Interviewer: The target is the fungal dephospho-CoA kinase CAB5: MLLLGLTGSIATGKSTVSQILSSPPYSLPIIDADKIARQVVEPGTPGYNAIVSHFSSSTPDLLEPPSSSTGGEAGTNGKGRPLNRPALGRRVFGQGREEDRKVLNGIVHPAVRKELYRQMLWAYLRGSWAVVLDIPLLFESGWEAMCGTIMVVAVKDQEVQIQRLRQRDSHLTDEDARNRVASQWDVRDKARRAEARGRERGVVVWNDGGKEDLKREIKNVMVEVKKSSPQWWAWLLLVNPGMMALVASWNYFLGWWSKRQWEQRKAKEKAKL

The starting design is a 66-residue minibinder: GDEEKKEDKKMFDKIEEKLEKMMVKVVKKLDELKAKGGSKKDIEKVEKLLEELTEDFMLALALRPN

Computed backbone of the complex, before any changes:
């Protein structure tokens, strides 16, 4: 099974690409890291219980206010009131909060990883030829090492991102939108990093145009992706877990080697300045 | 190796620093709107942005390199 890493930046249209890949003719399973990160700390989860246990004494507003429409003090279905995410964010941001960030990371990081692996395993057992790993920080997290192919959804003109973000989220000023885009790794750099993996291991979907241009771009890219991962190979890996482990290890090594060469090239470029 | 690990951690520290700077600005903007008696709709818009930034931070923590 091919692990197809999908990444981009805010307002590059990654969610639209994900929808297209999940729909006919591709019909690929999508593993959404952003959705998983929210789910693992919902009321009734071990992550929620751990956060409440550690932070409730120091954060009086840790939970959303009780509401009779949402089950009152007990929350919906008696599972607890939802986390007040802004309050948790304020509690762990700022100077002198590094220990609290470590505690939060120790709760969330393993929970997200377990759920990602569980969903990958389920896609493998269902016989999928590929699964889309939708990870916004794919390169920054090192998750690219797990991927046989990486797809970056990018735009050539940063103003396209800012315009789309403001159209989508009418609550943003121009300054707020520019700050949101600037807070993330430049998507054109992500595109170059993907291309550095080689034609079969890194692809870019340019989404500066309309939806029909995007569909055509995806079609062209997916022809190349499918050539590098034939369907019979997916069936072979399904019936041989030992071979799956070997292929995953080899793909991890190739990703690590590509990253190492990229970092050496960037260091040489800096030294010439 | 250790050099790659150090570089990845620096990248995440930079991401977290940028998010913190944005959150500080948004909190200040929210406080100014509340002090001026700004509309509930405008306050709600800024609170939504703060929620989104907090979710971005939570995702960054979840994905942080070991």
């Amino acid at each position: 099974m091919l692990l197809l890493g999908l990444t981009g930046s805010i307002a590059t249209g990654k969610s639209t690409v994900s929808q297209i890949l999940s729909s006919p003719p591709y019909s690929l399973p999508i593993i959404d890291a952003d959705k998983i990160a929210r789910q693992v700390v919902e009321p009734g989860t071990p992550g929620y219980n751990a956060i409440v246990s550690h932070f409730s004494s120091s954060t009086p507003d840790l939970l959303e206010p009780p509401s009779s429409s949402t089950g009152g003090e007990a929350g919906t279905n008696g599972k607890g009131r939802p986390l007040n995410r802004p309050a948790l964010g304020r509690r762990v941001f700022g100077q002198g909060r590094e220990e609290d960030r470590k505690v939060l990371n120790g709760i969330v990081h393993p929970a997200v990883r377990k759920e990602l692996y569980r969903q990958m395993l389920w896609a493998y057992l269902r016989g999928s030829w590929a699964v889309v790993l939708d990870i916004p920080l794919l390169f920054e997290s090192g998750w690219e090492a797990m991927c046989g192919t990486i797809m970056v959804v990018a735009v050539k003109d940063q103003e396209v991102q800012i315009q789309r973000l403001r159209q989508r989220d009418s609550h943003l000023t121009d300054e707020d939108a520019r700050n949101r885009v600037a807070s993330q790794w430049d998507v054109r750099d992500k595109a170059r990093r993907a291309e550095a993996r080689g034609r079969e291991r890194g692809v870019v979907v340019w989404n500066d145009g309309g939806k029909e241009d995007l569909k055509r771009e995806i079609k062209n890219v997916m022809v190349e992706v499918k050539k590098s991962s034939p369907q019979w190979w997916a069936w072979l890996l399904l019936v041989n877990p030992g071979m799956m482990a070997l292929v995953a290890s080899w793909n991890y090594f190739l990703g690590w080697w590509s990253k190492r060469q990229w970092e050496q090239r960037k260091a040489k470029e800096k030294a010439k300045l | 190796g250790d050099e790659e690990k150090k570089e990845d951690k620096k990248m995440f520290d930079k991401i977290e620093e940028k998010l913190e700077k944005m959150m500080v600005k948004v909190v200040k903007k929210l406080d100014e709107l509340k002090a001026k008696g700004g509309s509930k709709k405008d306050i709600e818009k800024v609170e939504k942005l703060l929620e989104e930034l907090t979710e971005d931070f939570m995702l960054a923590l979840a994905l942080r390199p070991n």

Where does it sit?

Designer: Its two helices lie across a mostly helical site. The target offers nonpolar side chains such as F93, L104, V108, I135 and L137, among charged ones including D34, R85, E140 and R180. All structures and outcomes here are computed predictions, untested by experiment.

Interviewer: Mutations are the binder's, and the residues they touch are the target's. We begin in the second helix with E51D/A62G, where E51 rests on P86 and A62 on V112. What is the expected outcome?

Designer: Binding is likely much improved, and this becomes the incumbent, the best design so far. D51 keeps P86 and adds a salt bridge to R85. G62 only grazes the target, while the binder's L61 gains V108 and a backbone hydrogen bond to H109. Losing a methyl group may let the helix settle closer, though either mutation could be responsible.

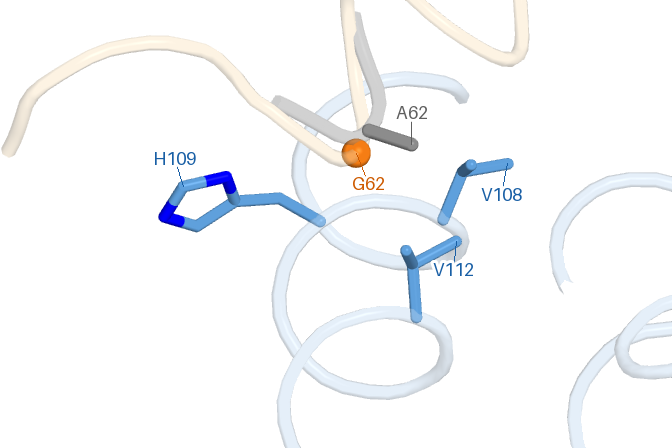
A62G beside target V108, H109 and V112, with the old side chain gray, the new one orange and target residues blue. The close-ups each come from a single predicted structure, whose polar contacts are dashed; the text counts only contacts that most of the models share.

Interviewer: D31 has no steady contact, and loop residue R64 brushes N105, H109 and R113. How would binding shift with D31Y/R64S?

Designer: It would probably not shift, so the incumbent stays. Y31 skims R90, and S64 skims H109 and R113, apparently too lightly to matter.

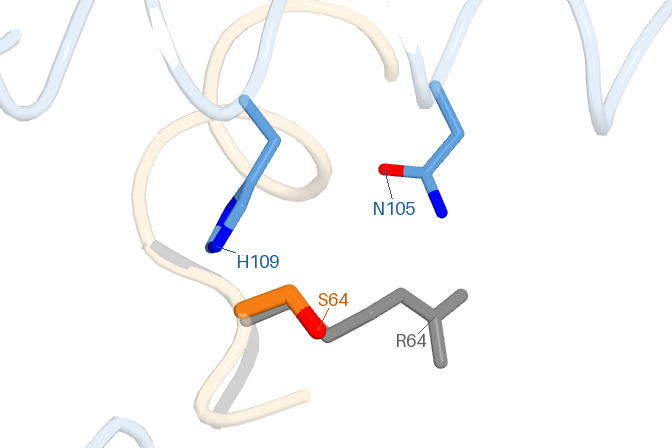
R64S with target N105 and H109.

Interviewer: L30 grazes R90, and L59 lies against A33, D34, A37 and P136. Would L30G/L59N make the binder better?

Designer: Probably not; it looks worse. N59 hydrogen-bonds to D34 but leaves A33 and P136, and G30 has no steady contact. The polar bond may not repay the lost packing, and glycine may loosen the first helix.

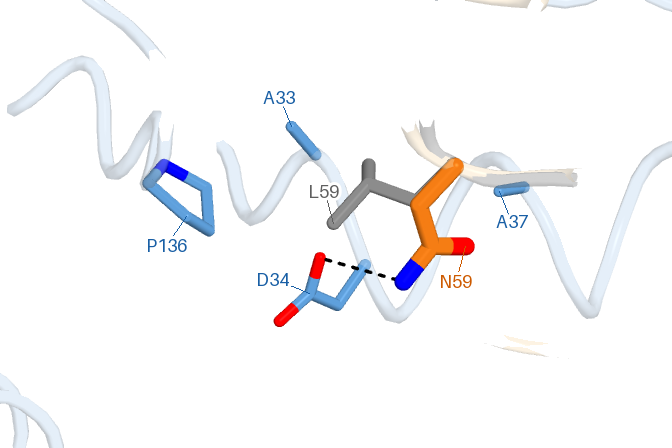
L59N with target A33, D34, A37 and P136.

Interviewer: What is predicted for M23Y/L59Q/L61W? Besides L59's patch, this involves M23 on F93, and L61 on L104, N105 and V108.

Designer: Binding is likely much impaired. Y23 gains contacts around P86 and R90, but Q59 loses both alanines while hydrogen-bonding to D34, and W61 gives up V108 for F93 and R101. A polar residue at 59 is again suspect, though the bulkier rings may contribute.

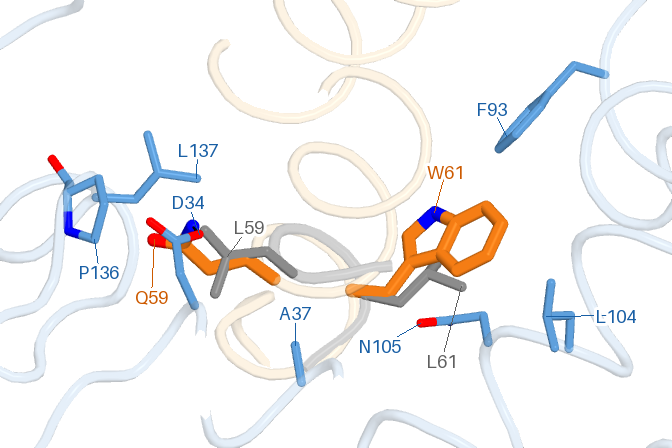
L61W and L59Q with target D34, A37, F93, L104, N105, P136 and L137.

Interviewer: In the first helix, F12 covers L137, E140 and S141. In the second, E55 touches R38 and pairs with R85. How would F12L/E55D shift binding?

Designer: It would likely weaken. D55 keeps the salt bridge, but L12 no longer reaches L137. Leucine may be too short here, although both side chains shrink together.

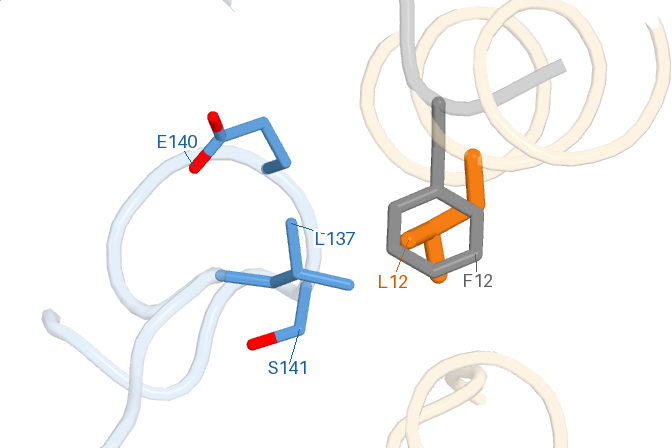
F12L with target L137, E140 and S141.

Interviewer: V27 sits on R90, and L63 on I135 and W143. Would V27I/L63A help?

Designer: Probably not; it looks far worse, and the binder cannot be placed with confidence. That leaves no contacts to interpret, but alanine plausibly removes a hydrophobic anchor.

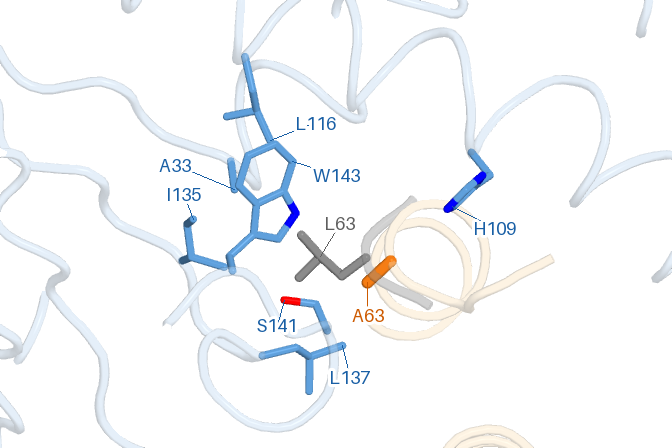
L63A with target A33, H109, L116, I135, L137, S141 and W143.

Interviewer: V27A/D51E/G62A alters the R90 contact and restores two starting residues, replacing D51 at R85 and P86 and G62 near V108 and H109. What should we expect?

Designer: Binding is likely impaired. A27 loses R90, and E51 loses its bridge to R85. A62 does meet V108 and H109, so added contact is no guarantee. This fits a preference for D51 with G62, though V27A clouds the comparison.

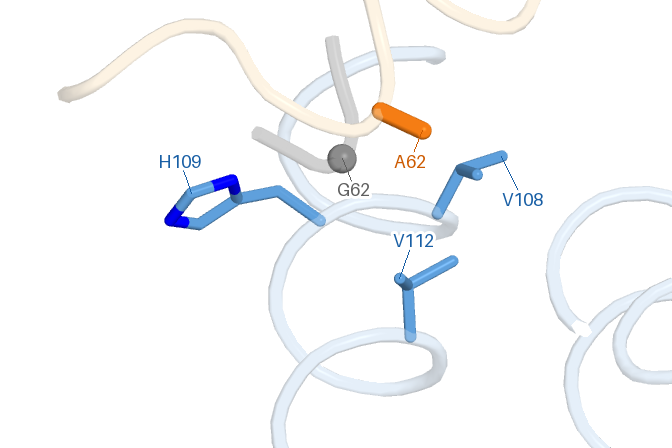
G62A with target V108, H109 and V112.

Interviewer: L50 touches P86 and R90, F57 touches F93 and R101, and M58 touches V41, L88 and V108. How would binding respond to L50I/F57M/M58L?

Designer: It would probably hold steady, and the incumbent remains. I50 keeps P86, M57 keeps F93, and L58 moves to L104. This stretch seems to tolerate hydrophobic residues of similar size.

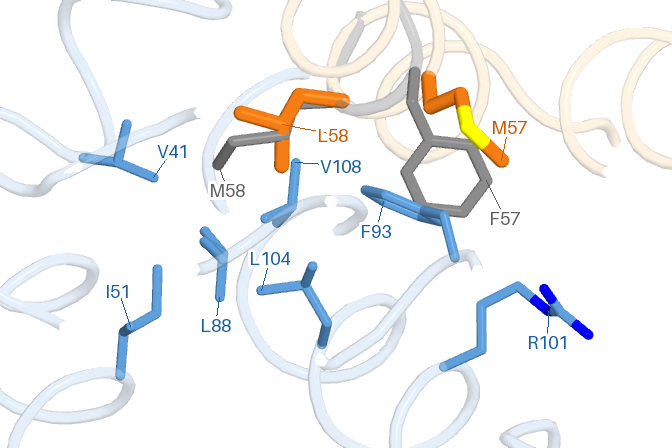
M58L and F57M with target V41, I51, L88, F93, R101, L104 and V108.

Interviewer: E7 pairs with K270, F12 lies on its L137 patch, and K29 grazes D176. Would E7Q/F12M/K29G be an improvement?

Designer: Probably not; it looks unchanged. Q7 drops the salt bridge and G29 has no steady partner, at little apparent cost. M12 retains L137, E140 and S141, suggesting that a long nonpolar chain can stand in for the ring.

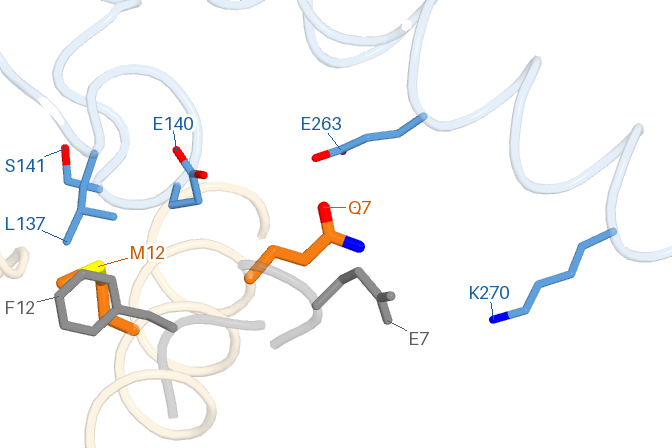
F12M and E7Q with target L137, E140, S141, E263 and K270.

Interviewer: D56 bridges to R180 but sits near the like-charged D34, and G62 lies just off V108 and V112. What is the forecast for D56V/G62E?

Designer: Binding is likely impaired. The binder adopts a different pose, with V56 on F93 and R101, and E62 on A37. Losing the bridge, or crowding position 62 with a charge, could explain the move.

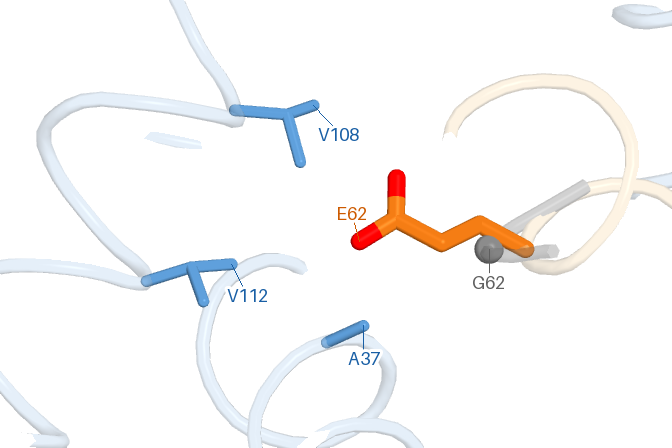
G62E with target A37, V108 and V112, the old binder overlaid on the new pose.

Interviewer: How would F12L/D31E/R64S shift things? F12 contacts L137, E140 and S141, D31 nothing steadily, and R64 only brushes the H109 area.

Designer: Binding would likely weaken. L12 holds only E140, E31 finds no partner, and S64 makes a backbone hydrogen bond to H109. Since R64S appeared in a neutral step, suspicion falls on leucine missing L137 again.

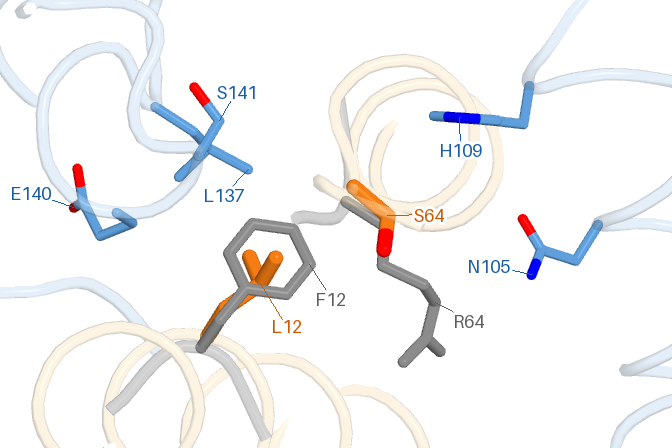
F12L and R64S with target N105, H109, L137, E140 and S141.

Interviewer: E20 and F57 both touch F93 and R101, with E20 forming a salt bridge to the arginine. Would E20D/F57V do better?

Designer: Probably not; it looks worse. Both keep F93 and lose R101, although D20 gains a hydrogen bond to G94's backbone. M57 also lacked R101 without evident harm, so the lost bridge, or valine's small size and poor helix propensity, seems a likelier cause.

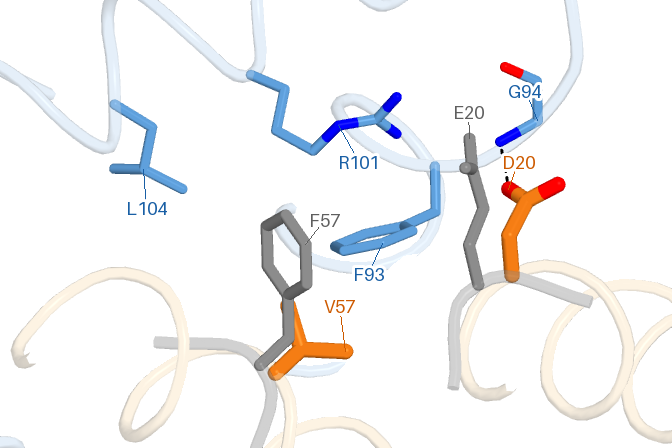
E20D and F57V with target F93, G94, R101 and L104.

Interviewer: K45 leans on H171, and L63 on I135 and W143. What is expected of K45E/L63A?

Designer: Binding is likely much impaired, with no reliable placement. L63A has now accompanied this result with two different partners, which points to the leucine as an anchor, though it is never changed alone.

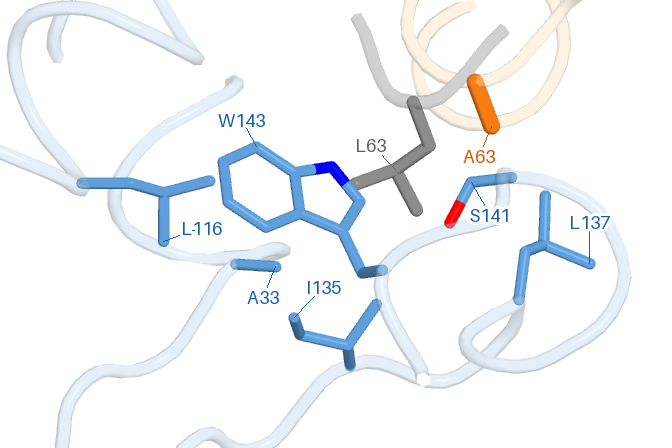
L63A with target A33, L116, I135, L137, S141 and W143.

Interviewer: With F12 against L137, E140 and S141, and M23 against F93, how would F12R/M23V shift binding?

Designer: It would likely weaken greatly. V23 still meets F93, but R12 trades its packing for a hydrogen bond to E140's backbone. Even beside a glutamate, this position seems to need nonpolar surface.

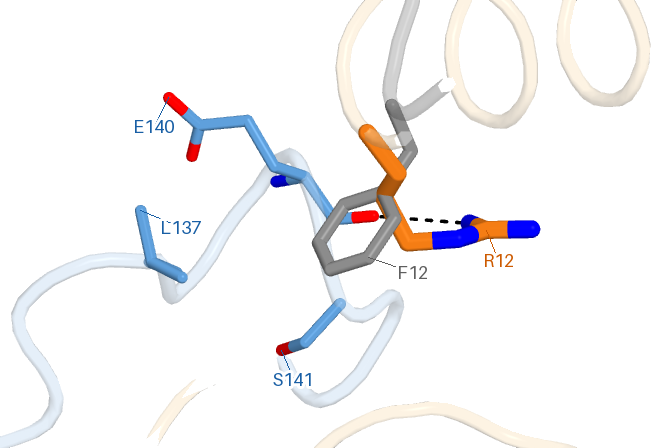
F12R with target L137, E140 and S141.

Interviewer: K48 has no steady contact, and the terminal N66 hydrogen-bonds to H109. Would K48M/N66D make the binder better?

Designer: Probably, yes, and it becomes the incumbent. M48 settles on H171, while D66 keeps the H109 bond and adds a salt bridge to R113. Both appear to extend the interface at its edges, so the credit cannot be divided.

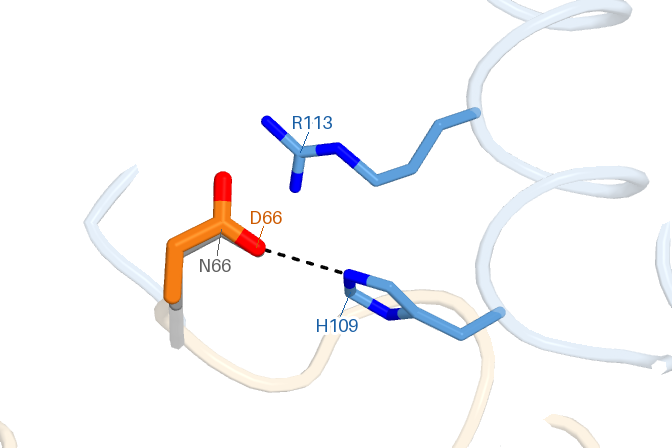
N66D with target H109 and R113.

Interviewer: K29 grazes D176. E52 pairs with R180 but lies near D169, and E55 touches R38 and pairs with R85. What is predicted for K29R/E52Q/E55Q?

Designer: Binding is likely improved, and all three carry forward in the new incumbent. R29 bridges to D176. Q52 hydrogen-bonds to D169, H171 and R180, and Q55 to D34 while still touching R38. An amide both donates and accepts hydrogen bonds, which may suit these mixed charges better than an acid does.

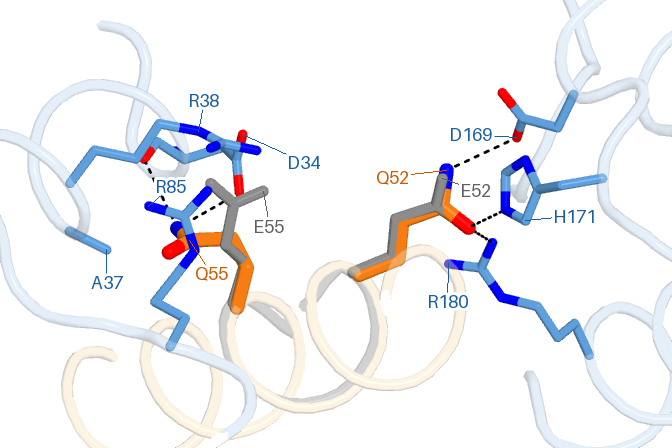
E52Q and E55Q with target D34, A37, R38, R85, D169, H171 and R180.

Interviewer: M11 rests on E140 and W185, L49 rests on L172 and D176, and R64 brushes N105, H109 and R113. How would M11F/L49M/R64K shift binding?

Designer: It would likely weaken sharply. F11 loses W185, M49 has no steady contact, and the binder's D8 loses a salt bridge to R193. K64 makes a backbone hydrogen bond to R113. The lost packing at 11 and 49 seems the more plausible cause.

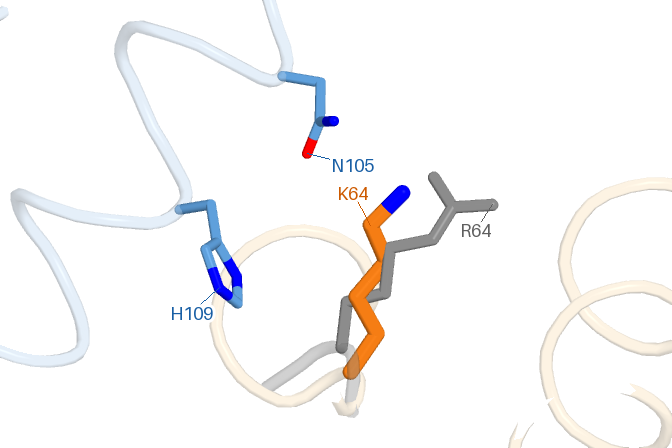
R64K with target N105 and H109.

Interviewer: M22 lies on N179 and R180, and L61 on L104, N105 and V108. Would M22Q/L61F help?

Designer: Probably not; it looks unchanged, so the incumbent stands. Q22 hydrogen-bonds to N179's backbone but leaves R180. F61 keeps leucine's partners and adds F93, while the binder's E20, F57 and M58 each lose a contact. Gains and losses may cancel.

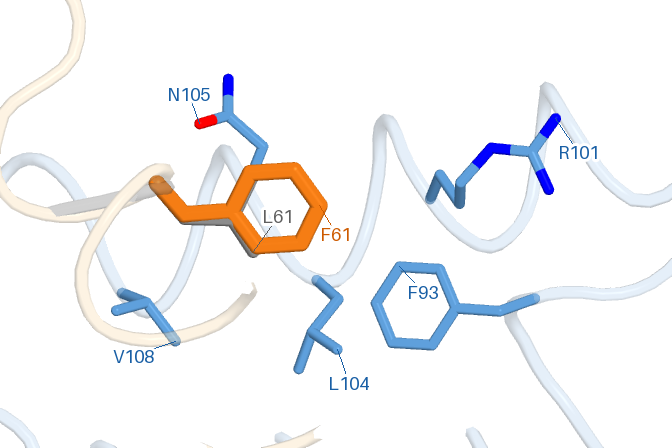
L61F with target F93, R101, L104, N105 and V108.

Interviewer: Which design comes out best overall?

Designer: The one carrying K29R/K48M/E51D/E52Q/E55Q/A62G/N66D: GDEEKKEDKKMFDKIEEKLEKMMVKVVKRLDELKAKGGSKKDIEKVEMLLDQLTQDFMLALGLRPD

It is predicted to bind far better than the start, with a confidently modelled interface.

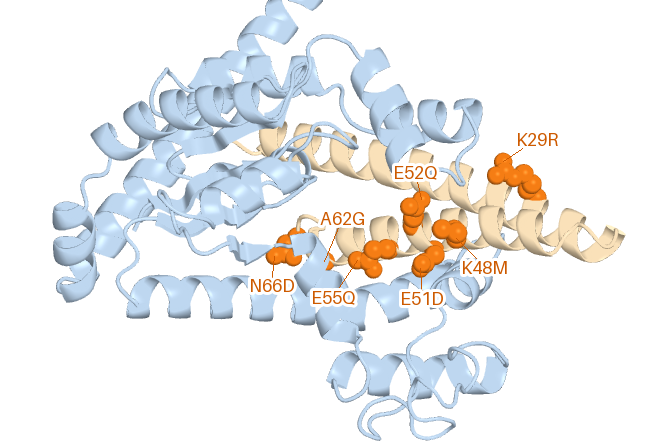
The final complex, with the target pale blue, the binder pale orange and side chains that differ from the start as orange spheres.

Interviewer: So what does this target want from a binder?

Designer: The predictions favor a hydrophobic core, though every inference comes from grouped mutations. On the binder, that means L63 against the target's I135, L59 against A33, A37 and P136, and phenylalanine or methionine at 12 to reach L137. M11 and L49 look worth keeping, while 50, 57, 58 and 61 tolerate some nonpolar swaps. Glycine is favored at 62.

Around that core, they favor binder side chains matched to their target partners: D51 to R85, D56 to R180, D66 to R113, R29 to D176 and M48 to H171, with glutamines at 52 and 55 where charges mix. They disfavor shortening L63, polar residues at 59, leucine or arginine at 12, and trading established packing for a lone hydrogen bond at those two positions.